# Substitutions in an antibody Fv directed at a DUF4313 domain-containing protein

The target was a DUF4313 domain-containing protein from Eubacteriales.

Target sequence: MNQEEVVLCGSSAYTKKYYLNPDFQKIPQGIQDELKLMCVLYTEDVGGTLTLKFDEDGDLVFETAADEGDLLYDEIGSVLKMKQLQNTKQELLESLEMYYKVMHQLDA

Starting Fv, numbered sequentially along each chain: VH: EVQLVQSGAEVKKPGSSVKVSCKASGYTFTFFTMHWVRQAPGQGLEWIGEIIIEEDEINYNQKFKDRATLTVDKSTSTAYMELSSLRSEDTAVYYCARSFDFGDVYLGIDIWGQGTLVTVSS VL: DIQMTQSPSSVSASVGDRVTITCKASQGIDNNLAWYQQKPGKSPKLLIYAQNNLYSGVPSRFSDSGSGTDFTLTISSLQPEDFATYFCQQGRSYPYTFGGGTKVEIK

All structures were modeled, and every binding effect is a prediction rather than a measurement.

## Candidate 1

After heavy-chain E54→R + L107→S + light-chain Y55→F, the binder was predicted to hold the target far more loosely than the starting design did. Heavy-chain E54 had hydrogen-bonded to the backbone of target G30, while heavy-chain L107 had covered helical target residues M98, Y99 and V102. Light-chain Y55 had also touched target M98. No reliable pose emerged, but charge reversal or the loss of leucine's nonpolar surface could have been responsible.

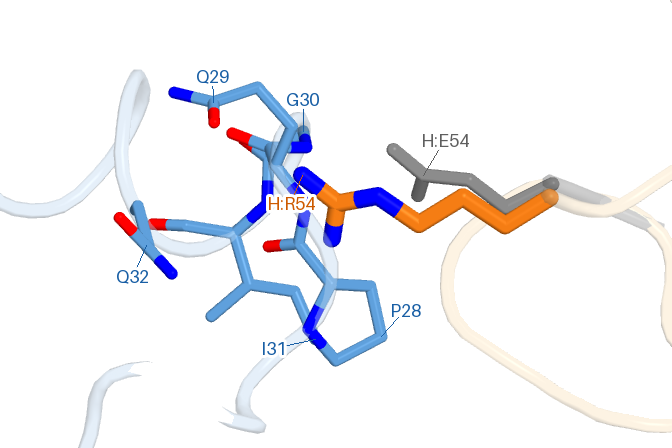
Heavy-chain E54→R overlaid on the earlier pose near target P28 and G30, with the old side chain gray, the new one orange and target residues blue. In every panel, a dashed line is a polar contact in that particular model; some don't hold up in repeat predictions, and the text doesn't count them.

## Candidate 2

With heavy-chain T33→S + V105→F + L107→F, predicted affinity fell sharply. Heavy-chain T33 had made no steady contact, whereas V105 and L107 had both rested against target Y99 and V102. The variant could not be placed confidently; two phenyl rings may have overcrowded a surface suited to aliphatic side chains.

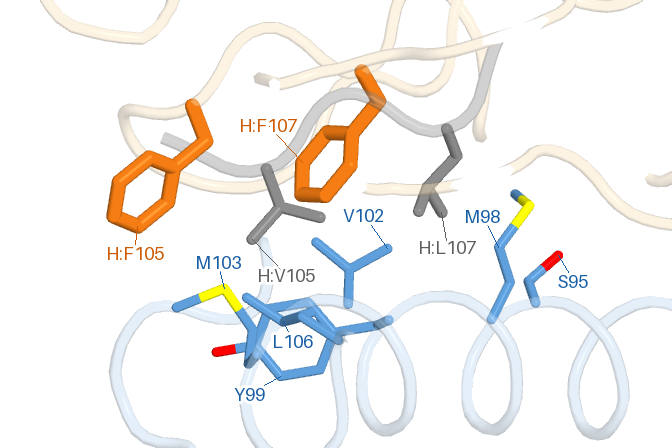
Heavy-chain V105→F + L107→F beside target M98, Y99 and V102.

## Candidate 3

For heavy-chain V105→Y + light-chain N31→D, the computed verdict was far worse binding. Light-chain N31 had only grazed target V102, Q105 and L106. The new pose was uncertain, but a second setback with an aromatic residue at heavy-chain 105 suggested limited room beside target Y99 and V102.

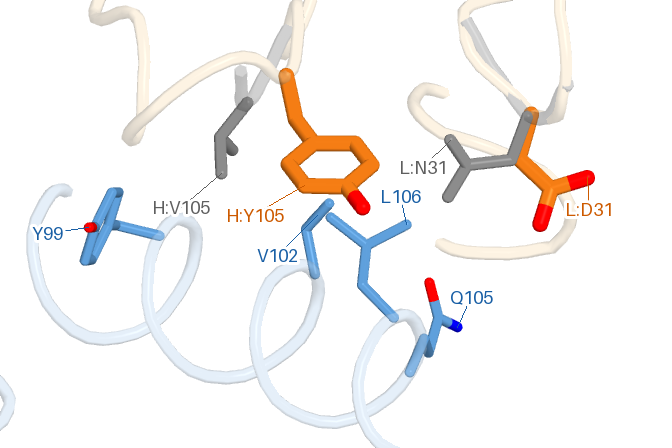
Heavy-chain V105→Y + light-chain N31→D overlaid on the earlier pose near target Y99, V102, Q105 and L106.

## Candidate 4

Heavy-chain F31→K + light-chain Y49→F, when placed in the starting design, shifted predicted binding very unfavorably. Heavy-chain F31 had lain against target G30, I31, E34 and L92, and light-chain Y49 against target M98 and V102. No dependable pose was obtained. Lysine probably suited the largely nonpolar patch poorly despite target E34, though the lost tyrosine hydroxyl may also have mattered.

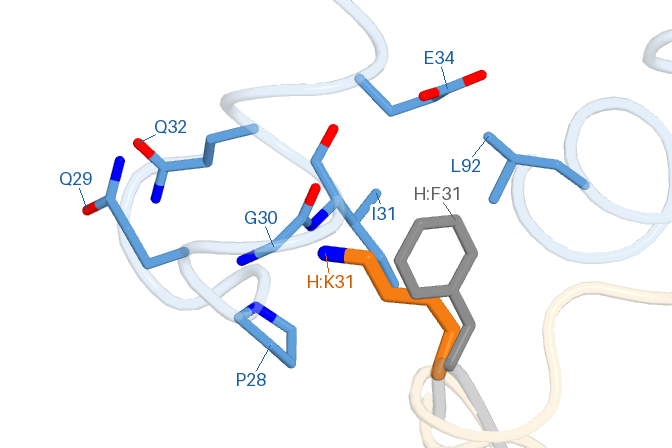
Heavy-chain F31→K overlaid on the earlier pose near target G30, I31, E34 and L92.

## Candidate 5

After heavy-chain E55→F + light-chain N31→I, the modeled binder held on about as tightly as the starting design. Both positions had been marginal contacts. The phenylalanine now met target P28, the isoleucine met target Q105 and L106, and the backbones of light-chain A50 and Q51 hydrogen-bonded to target Q105. These additions brought no evident benefit, and the starting design was retained.

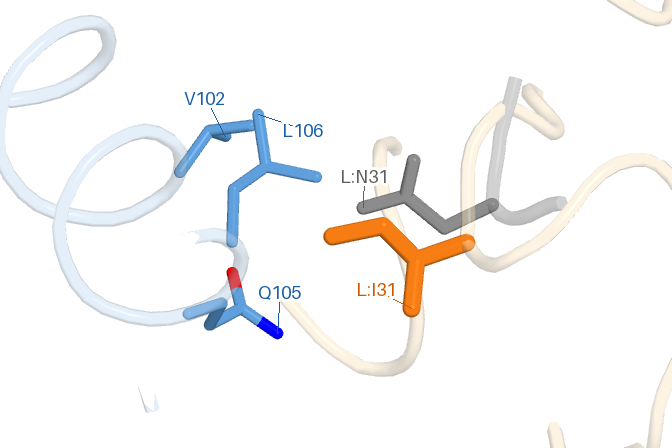
Light-chain N31→I beside target V102, Q105 and L106.

## Candidate 6

With heavy-chain F31→L + L107→A, expected affinity dropped steeply. Both replacements were nonpolar but smaller, and the pose was unreliable. Hydrophobicity alone was apparently insufficient without the bulk to cover target I31 and L92, or target M98, Y99 and V102.

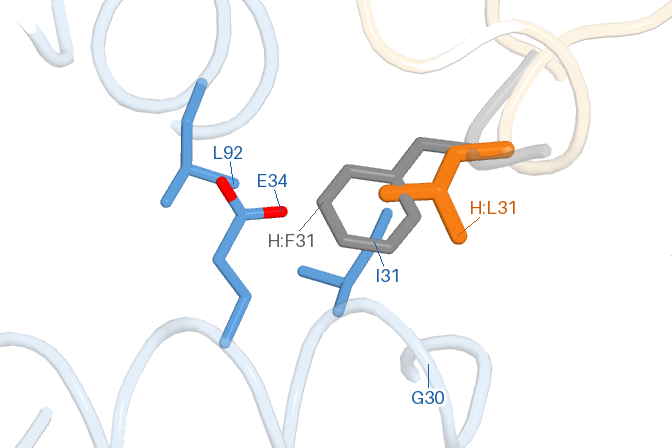
Heavy-chain F31→L beside target G30, I31, E34 and L92.

## Candidate 7

For heavy-chain Y106→W + light-chain N53→H, the prediction was better binding. Like the asparagine, light-chain H53 hydrogen-bonded to target Q105, but it also packed against target K101, V102 and Q105. Heavy-chain 106 made no steady contact before or after. The histidine's broader surface offered one explanation, although tryptophan may have helped indirectly by shaping CDR-H3. This became the best design so far.

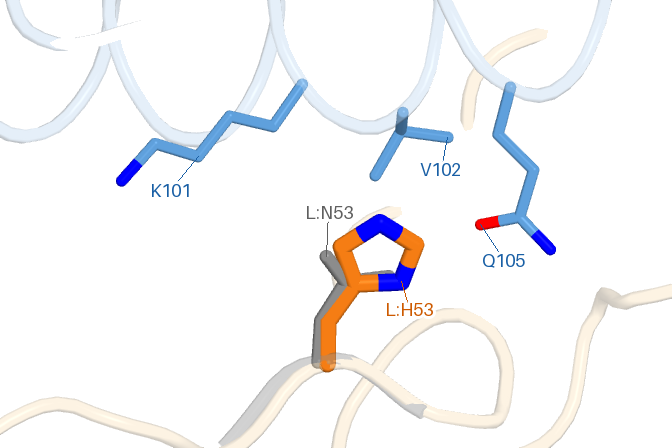
Light-chain N53→H beside target K101, V102 and Q105.

## Candidate 8

Heavy-chain D101→S + D104→E + V105→I, when placed in the best design so far, shifted modeled binding favorably. Isoleucine kept valine's contacts with target Y99 and V102 and reached M103, suggesting that a modest aliphatic extension fitted here. Heavy-chain S101 and E104 made no steady contact. Elsewhere, heavy-chain E54 gained packing against target P28 and G30, and heavy-chain F102 gained a backbone hydrogen bond to target Y99. All three substitutions were carried forward, their separate contributions unresolved.

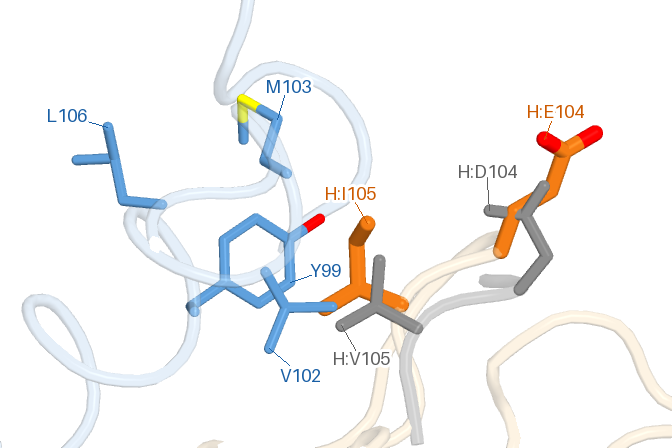
Heavy-chain D104→E + V105→I near target Y99, V102, M103 and L106.

## Candidate 9

After heavy-chain F31→W + R98→Y + light-chain H53→I, the predicted hold was far looser than in the best design so far. Tryptophan kept phenylalanine's partners, but heavy-chain 98 lost its salt bridge to target E91, and light-chain 53 lost a hydrogen bond, by then made to the backbone of target L106. Heavy-chain F32 and E54 also lost packing. The missing polar interactions plausibly contributed to the decline.

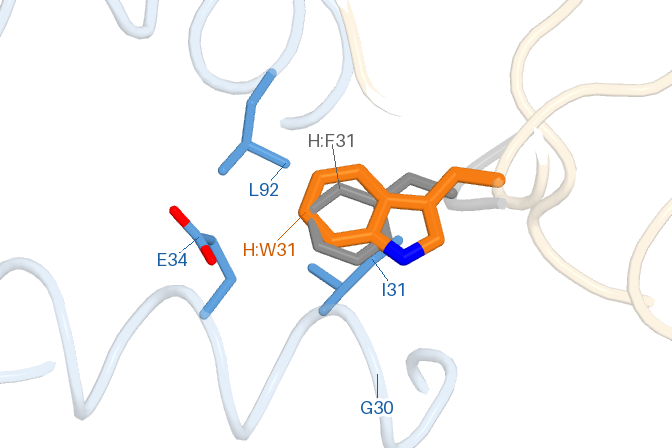
Heavy-chain F31→W beside target G30, I31, E34 and L92.

## Candidate 10

With heavy-chain F32→Y + light-chain N31→I + H53→N, computed affinity rose. Heavy-chain Y32 stayed against target S95 and added hydrogen bonds to it and to the backbone of target E91. Light-chain I31 reached target Q105 and L106. The restored light-chain N53 gave up histidine's contacts and hydrogen-bonded to target Q105, as did the light-chain A50 backbone. Because light-chain N31→I had appeared in the neutral candidate 5, the tyrosine hydroxyl seemed a likelier contributor, though it was never tested alone. All three substitutions were carried forward.

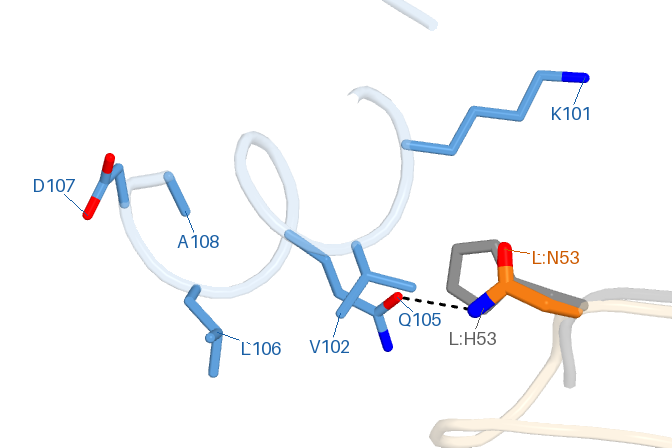
Light-chain H53→N beside target K101, V102, Q105 and L106.

## Candidate 11

For heavy-chain G103→E + light-chain Y49→T, the modeled verdict was worse binding. Heavy-chain E103 met target K26, which also formed a salt bridge with heavy-chain E104. However, threonine only brushed target M98, where the framework tyrosine had covered M98 and V102. Light-chain Y55 also left target M98, and light-chain A50 lost its hydrogen bond. The lost packing probably outweighed the new ion pair.

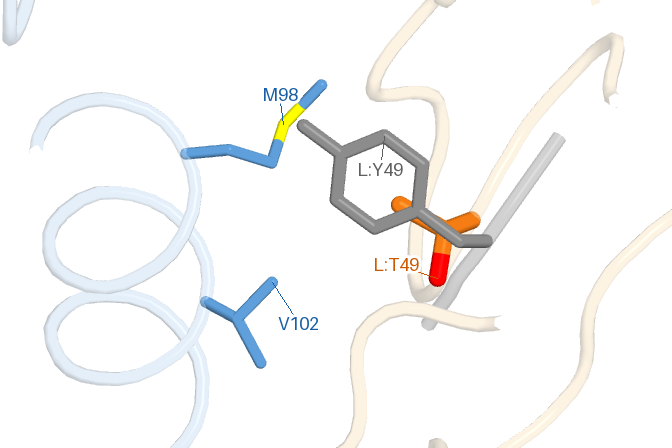
Light-chain Y49→T beside target M98 and V102.

## Candidate 12

Heavy-chain Y32→L + R98→G + F102→T, introduced into the best design so far, shifted predicted binding strongly for the worse. No trustworthy pose remained. The substitutions removed the groups that had hydrogen-bonded to target S95, paired with target E91 and covered target P28 and Y99; any of these losses could have mattered.

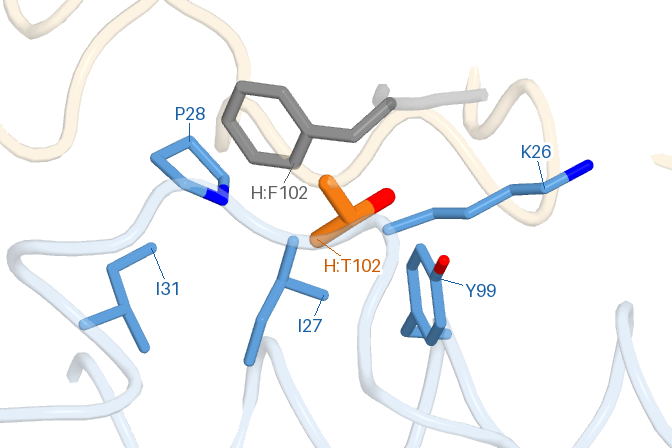
Heavy-chain F102→T overlaid on the earlier pose near target I27, P28 and Y99.

## Candidate 13

After heavy-chain Y32→F + I105→V + W106→Y, the binder was expected to hold on more loosely than the best design so far. The reversions at heavy-chain 105 and 106 left their contacts unchanged, with valine also reaching target M103 this time. Phenylalanine could not make the hydrogen bonds to target E91 and S95, again suggesting that the hydroxyl of heavy-chain Y32 was useful.

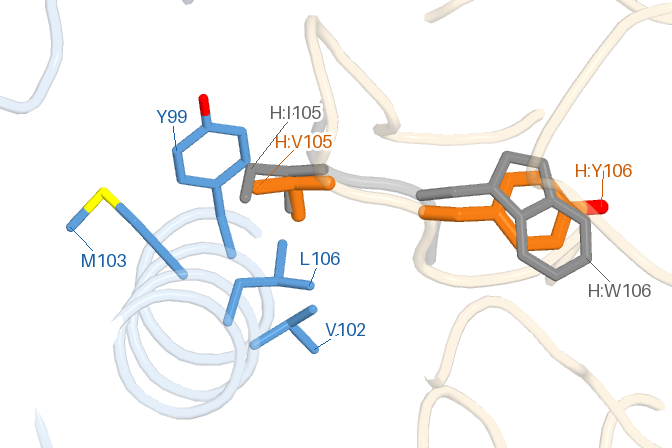
Heavy-chain I105→V + W106→Y near target Y99, V102 and M103.

## Candidate 14

With heavy-chain F102→Y + light-chain Y55→R, predicted affinity stayed about where it was. The new tyrosine kept target P28, added I27 and exchanged packing against target Y99 for a backbone hydrogen bond. Arginine still lay against target M98, presumably through its aliphatic stem. Largely preserved packing may explain the tolerance, and neither substitution was adopted.

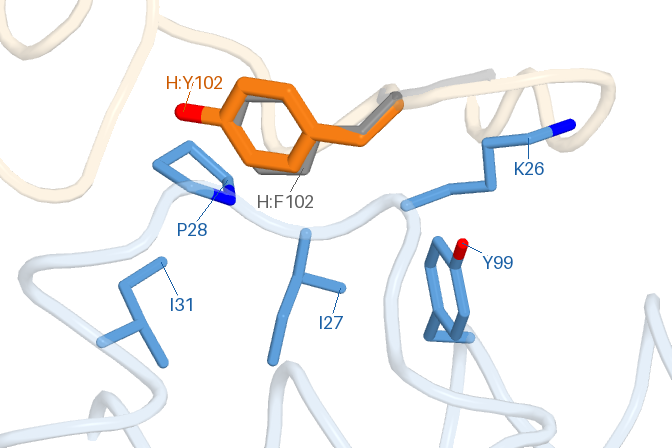
Heavy-chain F102→Y beside target I27, P28 and Y99.

## Candidate 15

For heavy-chain F31→I + E54→H + E55→K, the prediction was far worse binding. Isoleucine retained target I31 and L92 but lost G30 and E34. Histidine kept target P28 but not G30, and lysine made no steady contact. Reduced coverage around target G30, or the altered charge of CDR-H2, may have been the cause.

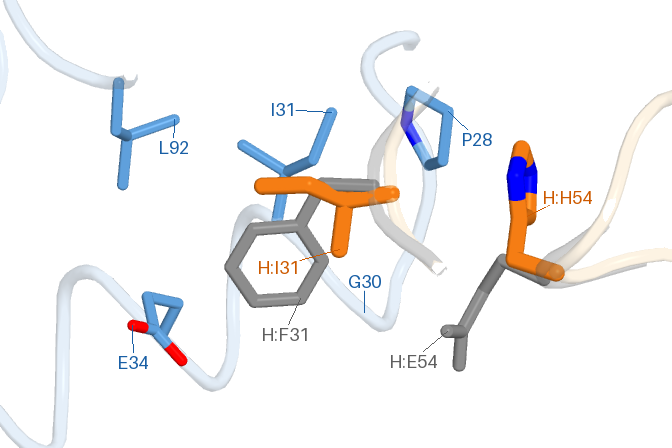
Heavy-chain F31→I + E54→H near target P28, G30, I31, E34 and L92.

## Final design and target preferences

Candidate 10 was the best overall and was predicted to bind far better than the starting design, with a confidently modeled interface. It carried heavy-chain F32→Y + D101→S + D104→E + V105→I + Y106→W and light-chain N31→I.

Final sequence: VH: EVQLVQSGAEVKKPGSSVKVSCKASGYTFTFYTMHWVRQAPGQGLEWIGEIIIEEDEINYNQKFKDRATLTVDKSTSTAYMELSSLRSEDTAVYYCARSFSFGEIWLGIDIWGQGTLVTVSS VL: DIQMTQSPSSVSASVGDRVTITCKASQGIDINLAWYQQKPGKSPKLLIYAQNNLYSGVPSRFSDSGSGTDFTLTISSLQPEDFATYFCQQGRSYPYTFGGGTKVEIK

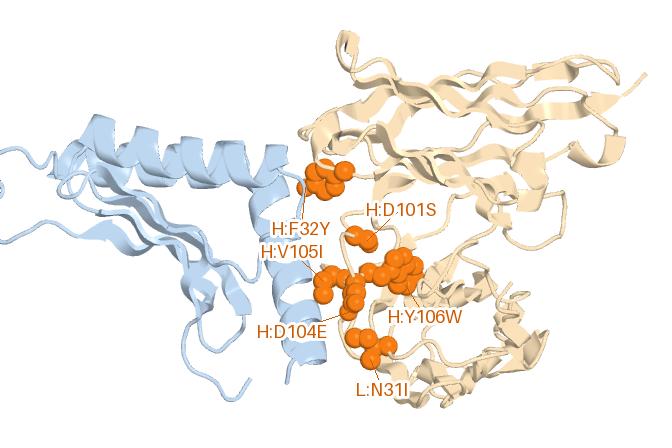
The final complex, with the target pale blue, the binder pale orange and side chains that differ from the start as orange spheres.

Substitutions were always made in groups, so preferences at single positions remained inferences. The predictions favored aromatic residues at heavy-chain 31, 100 and 102 over target P28, I31, L92 and Y99, although heavy-chain F100 was never varied. Along the target helix from M98 to M103, they favored medium-sized aliphatic residues at heavy-chain 105 and 107 and tyrosine at light-chain 49. The favored polar partners were heavy-chain R98 for target E91, heavy-chain Y32 for target E91 and S95, and a hydrogen-bonding residue at light-chain 53 for target Q105.

The predictions disfavored candidates that replaced heavy-chain F31, E54, R98 or L107 or light-chain Y49, or put an aromatic ring at heavy-chain 105. Extra contacts with the target loop at K26 and P28 did not reliably improve predicted binding.